The target was an acyl-CoA thioester hydrolase from Pseudarcicella.

Its sequence: MFNLDPDKTYPKKLYSKSVIRFQDCDPLKHLNNAKYFDYFFNAREDQVAAVYKFDYNDYFEHNMTSWVVYNHQIAYINSAKVSEWVTIISSVIYFNENTMVTECVMTDESRQVLKAVIWTTSKYIDVLTGKKTDHQPEVTKFLETICAEGIDFENITFNSRIKIIKQELKDGTFI

The starting minibinder: GYELIDPKNDYELRVQKTAAEIVFEDIDDVEVVSAEYDDGWVVVRYYDEDVGIIEYFNAFFLN

A model of the two together, with the target as the first chain:
Amino acid sequence: MFNLDPDKTYPKKLYSKSVIRFQDCDPLKHLNNAKYFDYFFNAREDQVAAVYKFDYNDYFEHNMTSWVVYNHQIAYINSAKVSEWVTIISSVIYFNENTMVTECVMTDESRQVLKAVIWTTSKYIDVLTGKKTDHQPEVTKFLETICAEGIDFENITFNSRIKIIKQELKDGTFI
Amino acid sequence: GYELIDPKNDYELRVQKTAAEIVFEDIDDVEVVSAEYDDGWVVVRYYDEDVGIIEYFNAFFLN
């Protein structure tokens, strides 16, 4: 984490593709709503490992701290179907001294049809005390480096953000 | 009106109401549809006419 090269530019939006598996779908061959969480979180974890080259589980075990999920907001807009390839786009959209918010977006493979969006708010916790704690300087530096620009998180709502994402997909500007 | 789904006790009722009120107060132009407490999460469902149903999950009541 703290080993990011200060001379290197890192992408703020991460992308991967996934195929919707039969075992995750309901009898109508649509992805079960509860399974969207697994697809989002697995994609984000793989994307972070591949692009930022760190395993945050090792860092948290060494420091006895952890980001712990505090809440989610999720919208299911257009069903993903069995055997469909989807694109998952993820980013950190906000942080402060003890909080991080990620945005994950699922689209069709070509990024034309919005399928689902999730916001996840995580709090930074000292595992030994169970209490909120501030991010270490190296964690803050990481978040500063990767946090998306141009999203006024404190002044938008989840539903208003989804409308923006729909328009940007339509315009071809959600890259 | 929104639906408070099957609260088992005063605690579940209170967290359902509190979570629904947070959504109602904090998010413009939406309709709160239901609140439910299940397996350590309160879930509030709300509706936006352009987005549809949104689910808000909150775990800060798990302590």

Every structure and binding effect described here was computed, and none was measured.

The first design carried I53F, in the binder's third strand, and its predicted interaction with the target was weakened. I53 had only grazed the target's I74, A75 and Y76, and with phenylalanine the binder could not be placed reliably. The larger ring may have fitted poorly, and the starting sequence remained the parent.

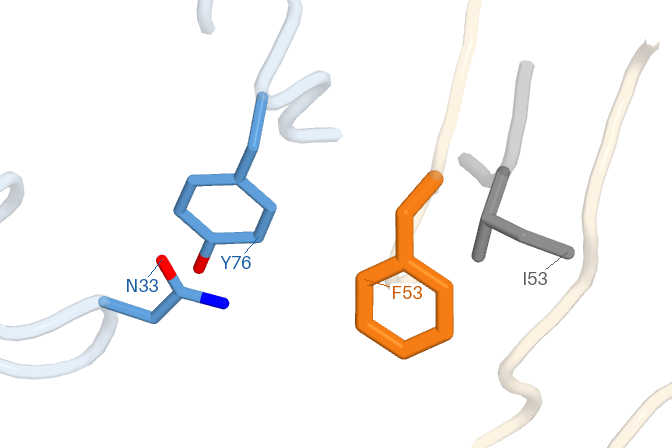
I53F with target N33 and Y76, showing the old side chain in gray, the new in orange and target residues in blue. The close-ups each come from a single predicted structure, whose polar contacts are dashed; the text goes by what most predictions agree on, which may be fewer bonds.

Next came D26E in the first helix and F60Y in the loop after strand three. What they produced was tighter predicted binding, and this design became the parent. Position 26 brushed the target's T157 before and after, while position 60 lost a faint contact with target Y70, so the contacts did not explain the gain.

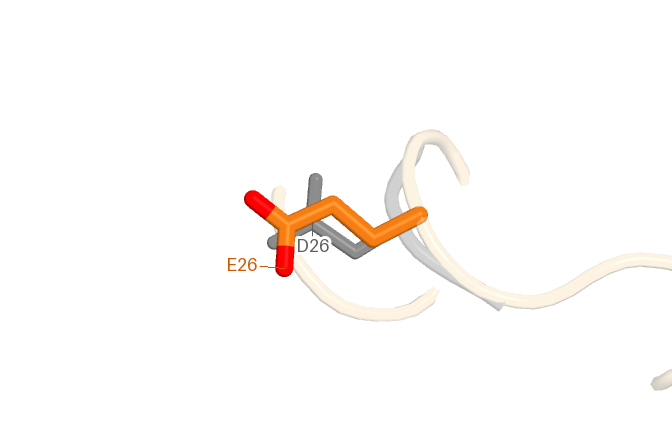
D26E, with no target residue near enough to draw.

For D50W, in the loop before strand three, the binding outlook was strongly negative. D50 had rested against the target's K163, formed a salt bridge with it and made a backbone hydrogen bond to target K166. The variant had no dependable pose, plausibly because a bulky neutral ring could not replace an acid beside two lysines.

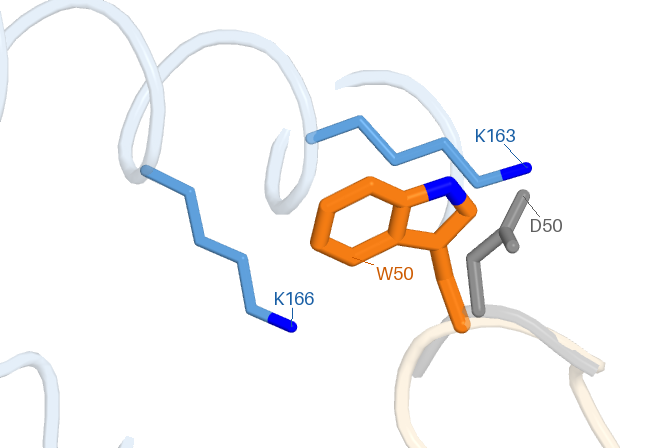
D50W overlaid on the parent's pose, with target K163 and K166.

Then loop mutation D28N joined V51T in strand three, and the binder's modelled hold became much looser. D28 had only skimmed the target's N159, whereas V51 had nestled against target N159, I162 and K163. No clear pose emerged. A hydroxyl may have been unwelcome in that packing, but neither mutation was tested alone.

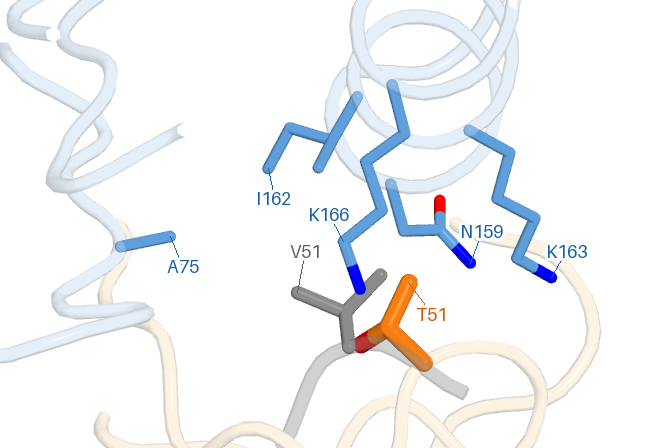
V51T overlaid on the parent's pose, with target A75, N159, I162, K163 and K166.

The binder with A59F, just past strand three, was predicted to be comparable to the parent. The backbone hydrogen bond to the target's Y70 survived, although alanine's packing against that residue disappeared. The ring offered no evident benefit and was not kept.

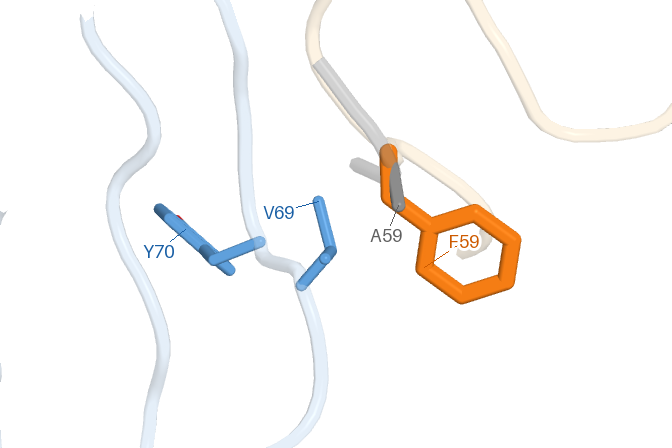
A59F with target V69 and Y70.

In the I27V variant, the computed interaction was preserved. Shortening this loop residue exchanged packing against the target's T157 for a glancing contact with target N159. That packing seemed dispensable, and the parent stayed.

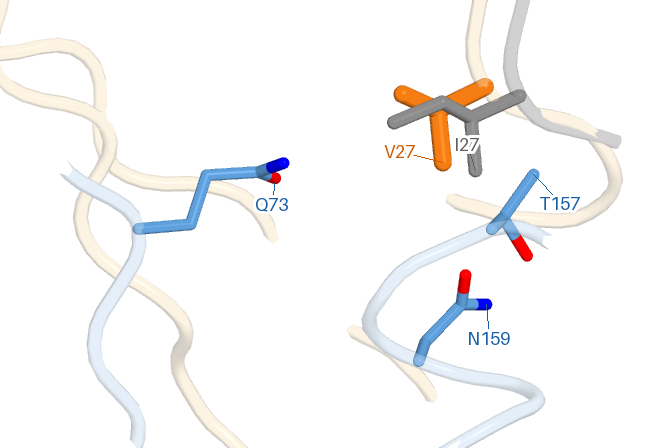
I27V with target Q73, T157 and N159.

D48A in strand two and Y56L in strand three together produced far weaker predicted binding. D48 had packed against and hydrogen-bonded to the target's N159 and formed a salt bridge with its K163. Y56 had lain against target N71 and Q73. The variant could not be positioned with confidence. Alanine lacked the acid for those polar bonds, though either mutation could have been responsible.

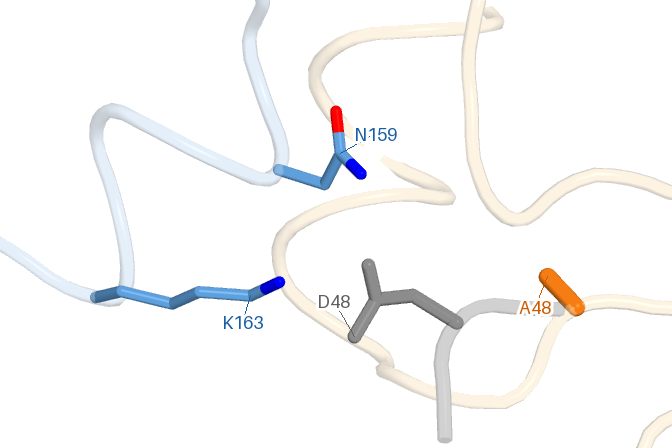
D48A overlaid on the parent's pose, with target N159 and K163.

When Y56L was paired with its strand neighbour F57Q, the binding outlook was likely neutral, and the parent stayed. L56 kept the target's Q73 but lost its N71. Q57 retained the backbone hydrogen bond to target H72 while giving up phenylalanine's packing against target F37, H72 and I74. The binder's E55 also lost its contacts with target Y76. The contacts left unclear why so much loss was tolerated.

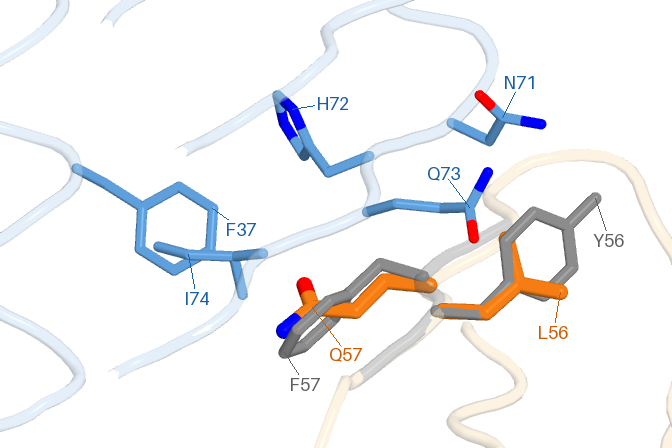
Y56L and F57Q with target F37, N71, H72, Q73 and I74.

With D48S and F57L, the modelled hold was looser. S48 still hydrogen-bonded to the target's N159, but lost the packing there and the salt bridge to target K163. L57 kept target H72 but no longer reached target F37 or I74. Elsewhere, binder E26 and Y56 gained hydrogen bonds to target N159 and N71, respectively, while binder V51 and I54 lost packing against target K163 and N159. The new bonds apparently did not cover the losses.

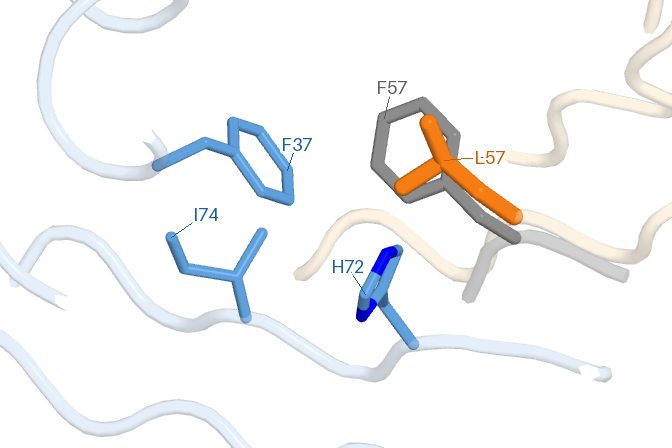
F57L with target F37, H72 and I74.

The binder with loop mutation A59R was a stronger predicted hit and became the parent. Like phenylalanine earlier, arginine kept the backbone bond to the target's Y70 and lost alanine's packing. No new salt bridge appeared, so the contacts could not account for its advantage.

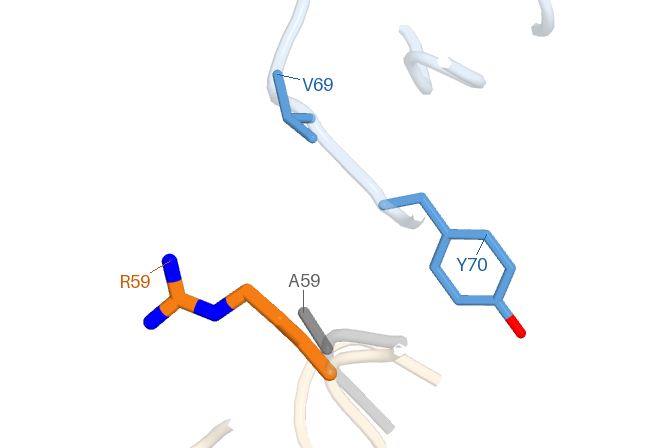
A59R with target V69 and Y70.

In the variant with E55K and F57N, both in strand three, the predicted interaction was greatly weakened. E55 had paired with the backbone of the target's I74, and had touched and hydrogen-bonded to its Y76. F57 had covered target F37, H72 and I74. No reliable pose remained, perhaps owing to the charge reversal, the missing ring or both, although a polar residue at 57 had been tolerated alongside Y56L.

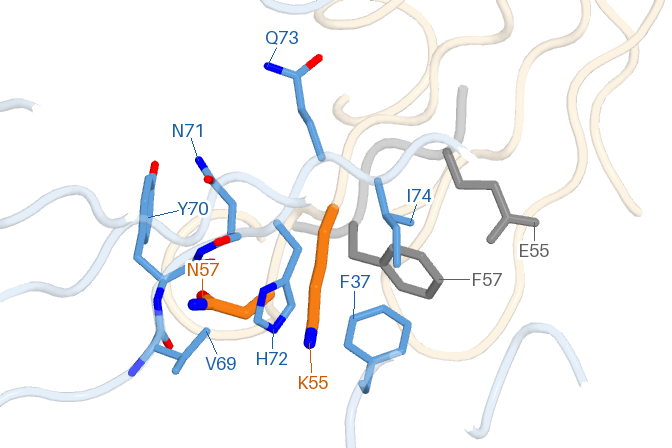
E55K and F57N overlaid on the parent's pose, with target F37 and V69 through I74.

What Y56L produced on its own was far weaker predicted binding. Tyrosine had lain against the target's N71 and Q73, and leucine left no convincing pose. This suggested that the ring mattered in this parent. Yet leucine had been tolerated with F57Q, before A59R arrived, so its cost seemed to depend on its neighbours.

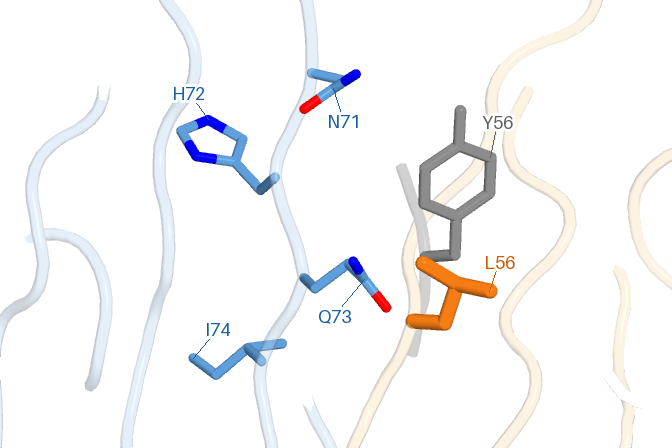
Y56L overlaid on the parent's pose, with target N71, H72, Q73 and I74.

For Y60F, which restored the original loop residue, the binding outlook was likely neutral. Neither ring made lasting contact with the target, and Y60 stayed. This hinted that D26E had mattered more in the earlier pair, though the parent had since changed.

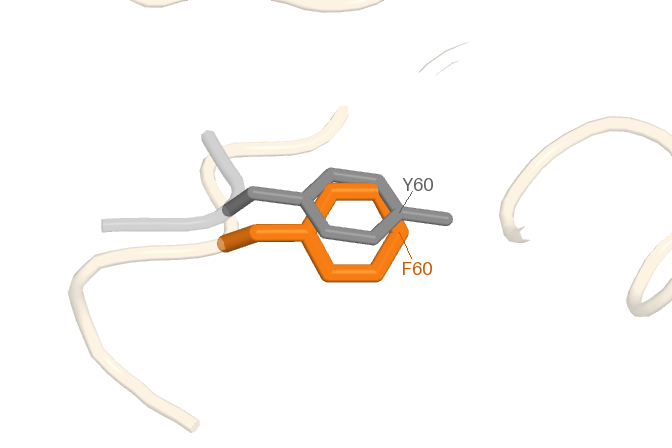
Y60F, with no target residue near enough to draw.

Then came G52Q and E55Y in strand three. The modelled hold became much tighter, and this design became the parent. G52 had made no stable contact, while Q52 brushed the target's I74 and A75. Position 55 left target I74 and Y76 to lay its new ring against target N71 and Q73.

The pose had shifted, with the strand apparently sliding by one residue. Binder I54 now paired with target I74, binder Y56 with target H72, and binder N58 with target Y70. Tyrosines 55 and 56 thus occupied the sites formerly held by Y56 and F57, which may have favored the shift, although neither mutation was isolated.

Nearby, binder D48 switched to a backbone hydrogen bond with target N159, and binder E49 took over its salt bridge to target K163. Binder D50 stopped packing against that lysine, and binder I53 settled against target F158.

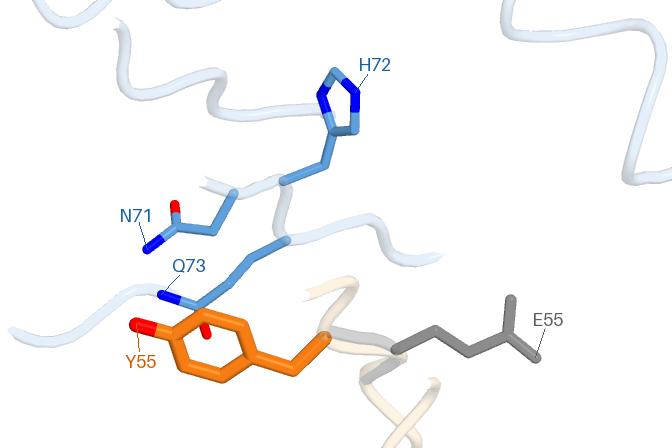
E55Y with target N71, H72 and Q73, the earlier binder overlaid on the new pose.

The binder with R59I and Y60F was a comparable predicted hit, and the parent stayed. In the shifted pose, neither residue at loop position 59 engaged the target steadily. F60 gained packing against the target's G130, without evident benefit.

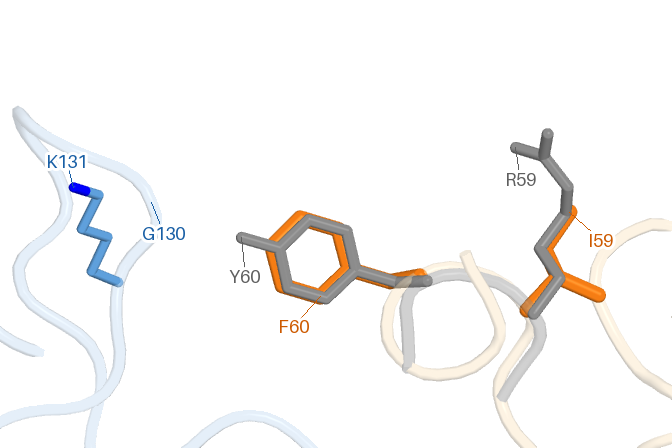
R59I and Y60F with target G130 and K131.

In the variant with D48S and I54L, the computed interaction was greatly weakened. D48 had met the target's N159 through packing and a backbone hydrogen bond, while I54 had paired with target I74 and leaned against target Y76. The variant had no trustworthy pose. Both replacements could in principle make backbone bonds, so altered side-chain fit at either position was a plausible cause.

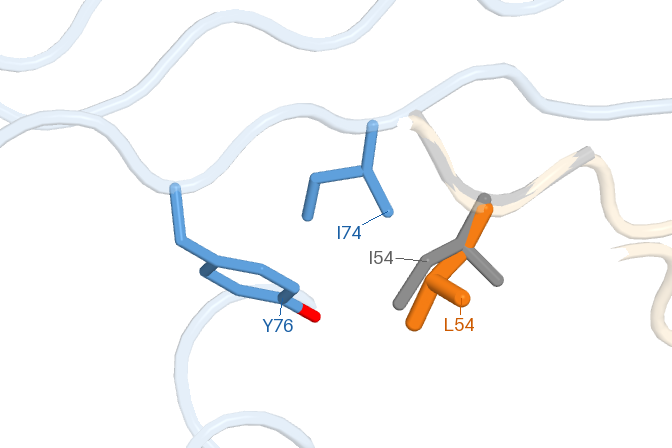
I54L with target I74 and Y76.

The best design overall therefore carried D26E, G52Q, E55Y, A59R and F60Y. It had a confidently modelled interface and was predicted to bind far better than the start.

Its sequence: GYELIDPKNDYELRVQKTAAEIVFEEIDDVEVVSAEYDDGWVVVRYYDEDVQIIYYFNRYFLN

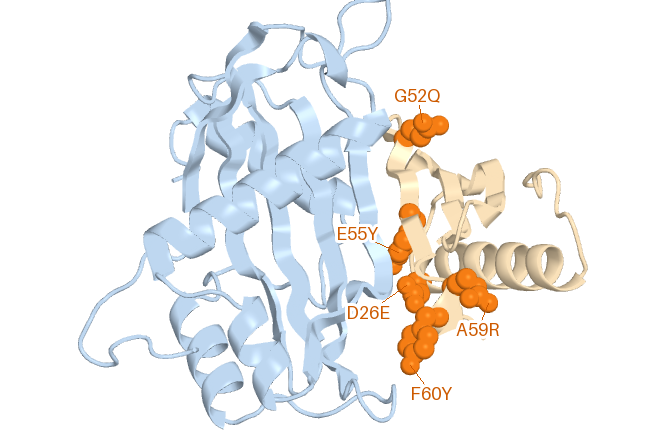
The final complex, with the target pale blue, the binder pale orange and side chains differing from the start as orange spheres.

So what did this target want? The predictions favored a binder strand pairing through its backbone with target I74, H72 and Y70, here using I54, Y56 and N58. They favored adjacent aromatic rings, with binder Y55 against target N71 and Q73, and binder Y56 against target F37 and H72. Hydrophobic side chains surrounded these: binder V51 on target N159, I53 on target F158, I54 on target Y76, W41 on target V69 and H72, and F61 on target V68, Y70, K123 and I125. Binder Y46 added a hydrogen bond to target Q73, though it, W41 and F61 were never varied. Facing the target's helix, the favored design kept acids, with D48 at target N159 and E49 at target K163.

The predictions argued against I53F, D50W and lone Y56L, all tested before the shift. Every design that replaced D48 also fared worse, as did those carrying V51T, I54L or E55K, always with a second mutation. Binder positions 27, 59 and 60 were more forgiving. Above all, the predictions favored keeping the strand paired, rings against the target's strand and an acid near its K163, even when different binder positions supplied them.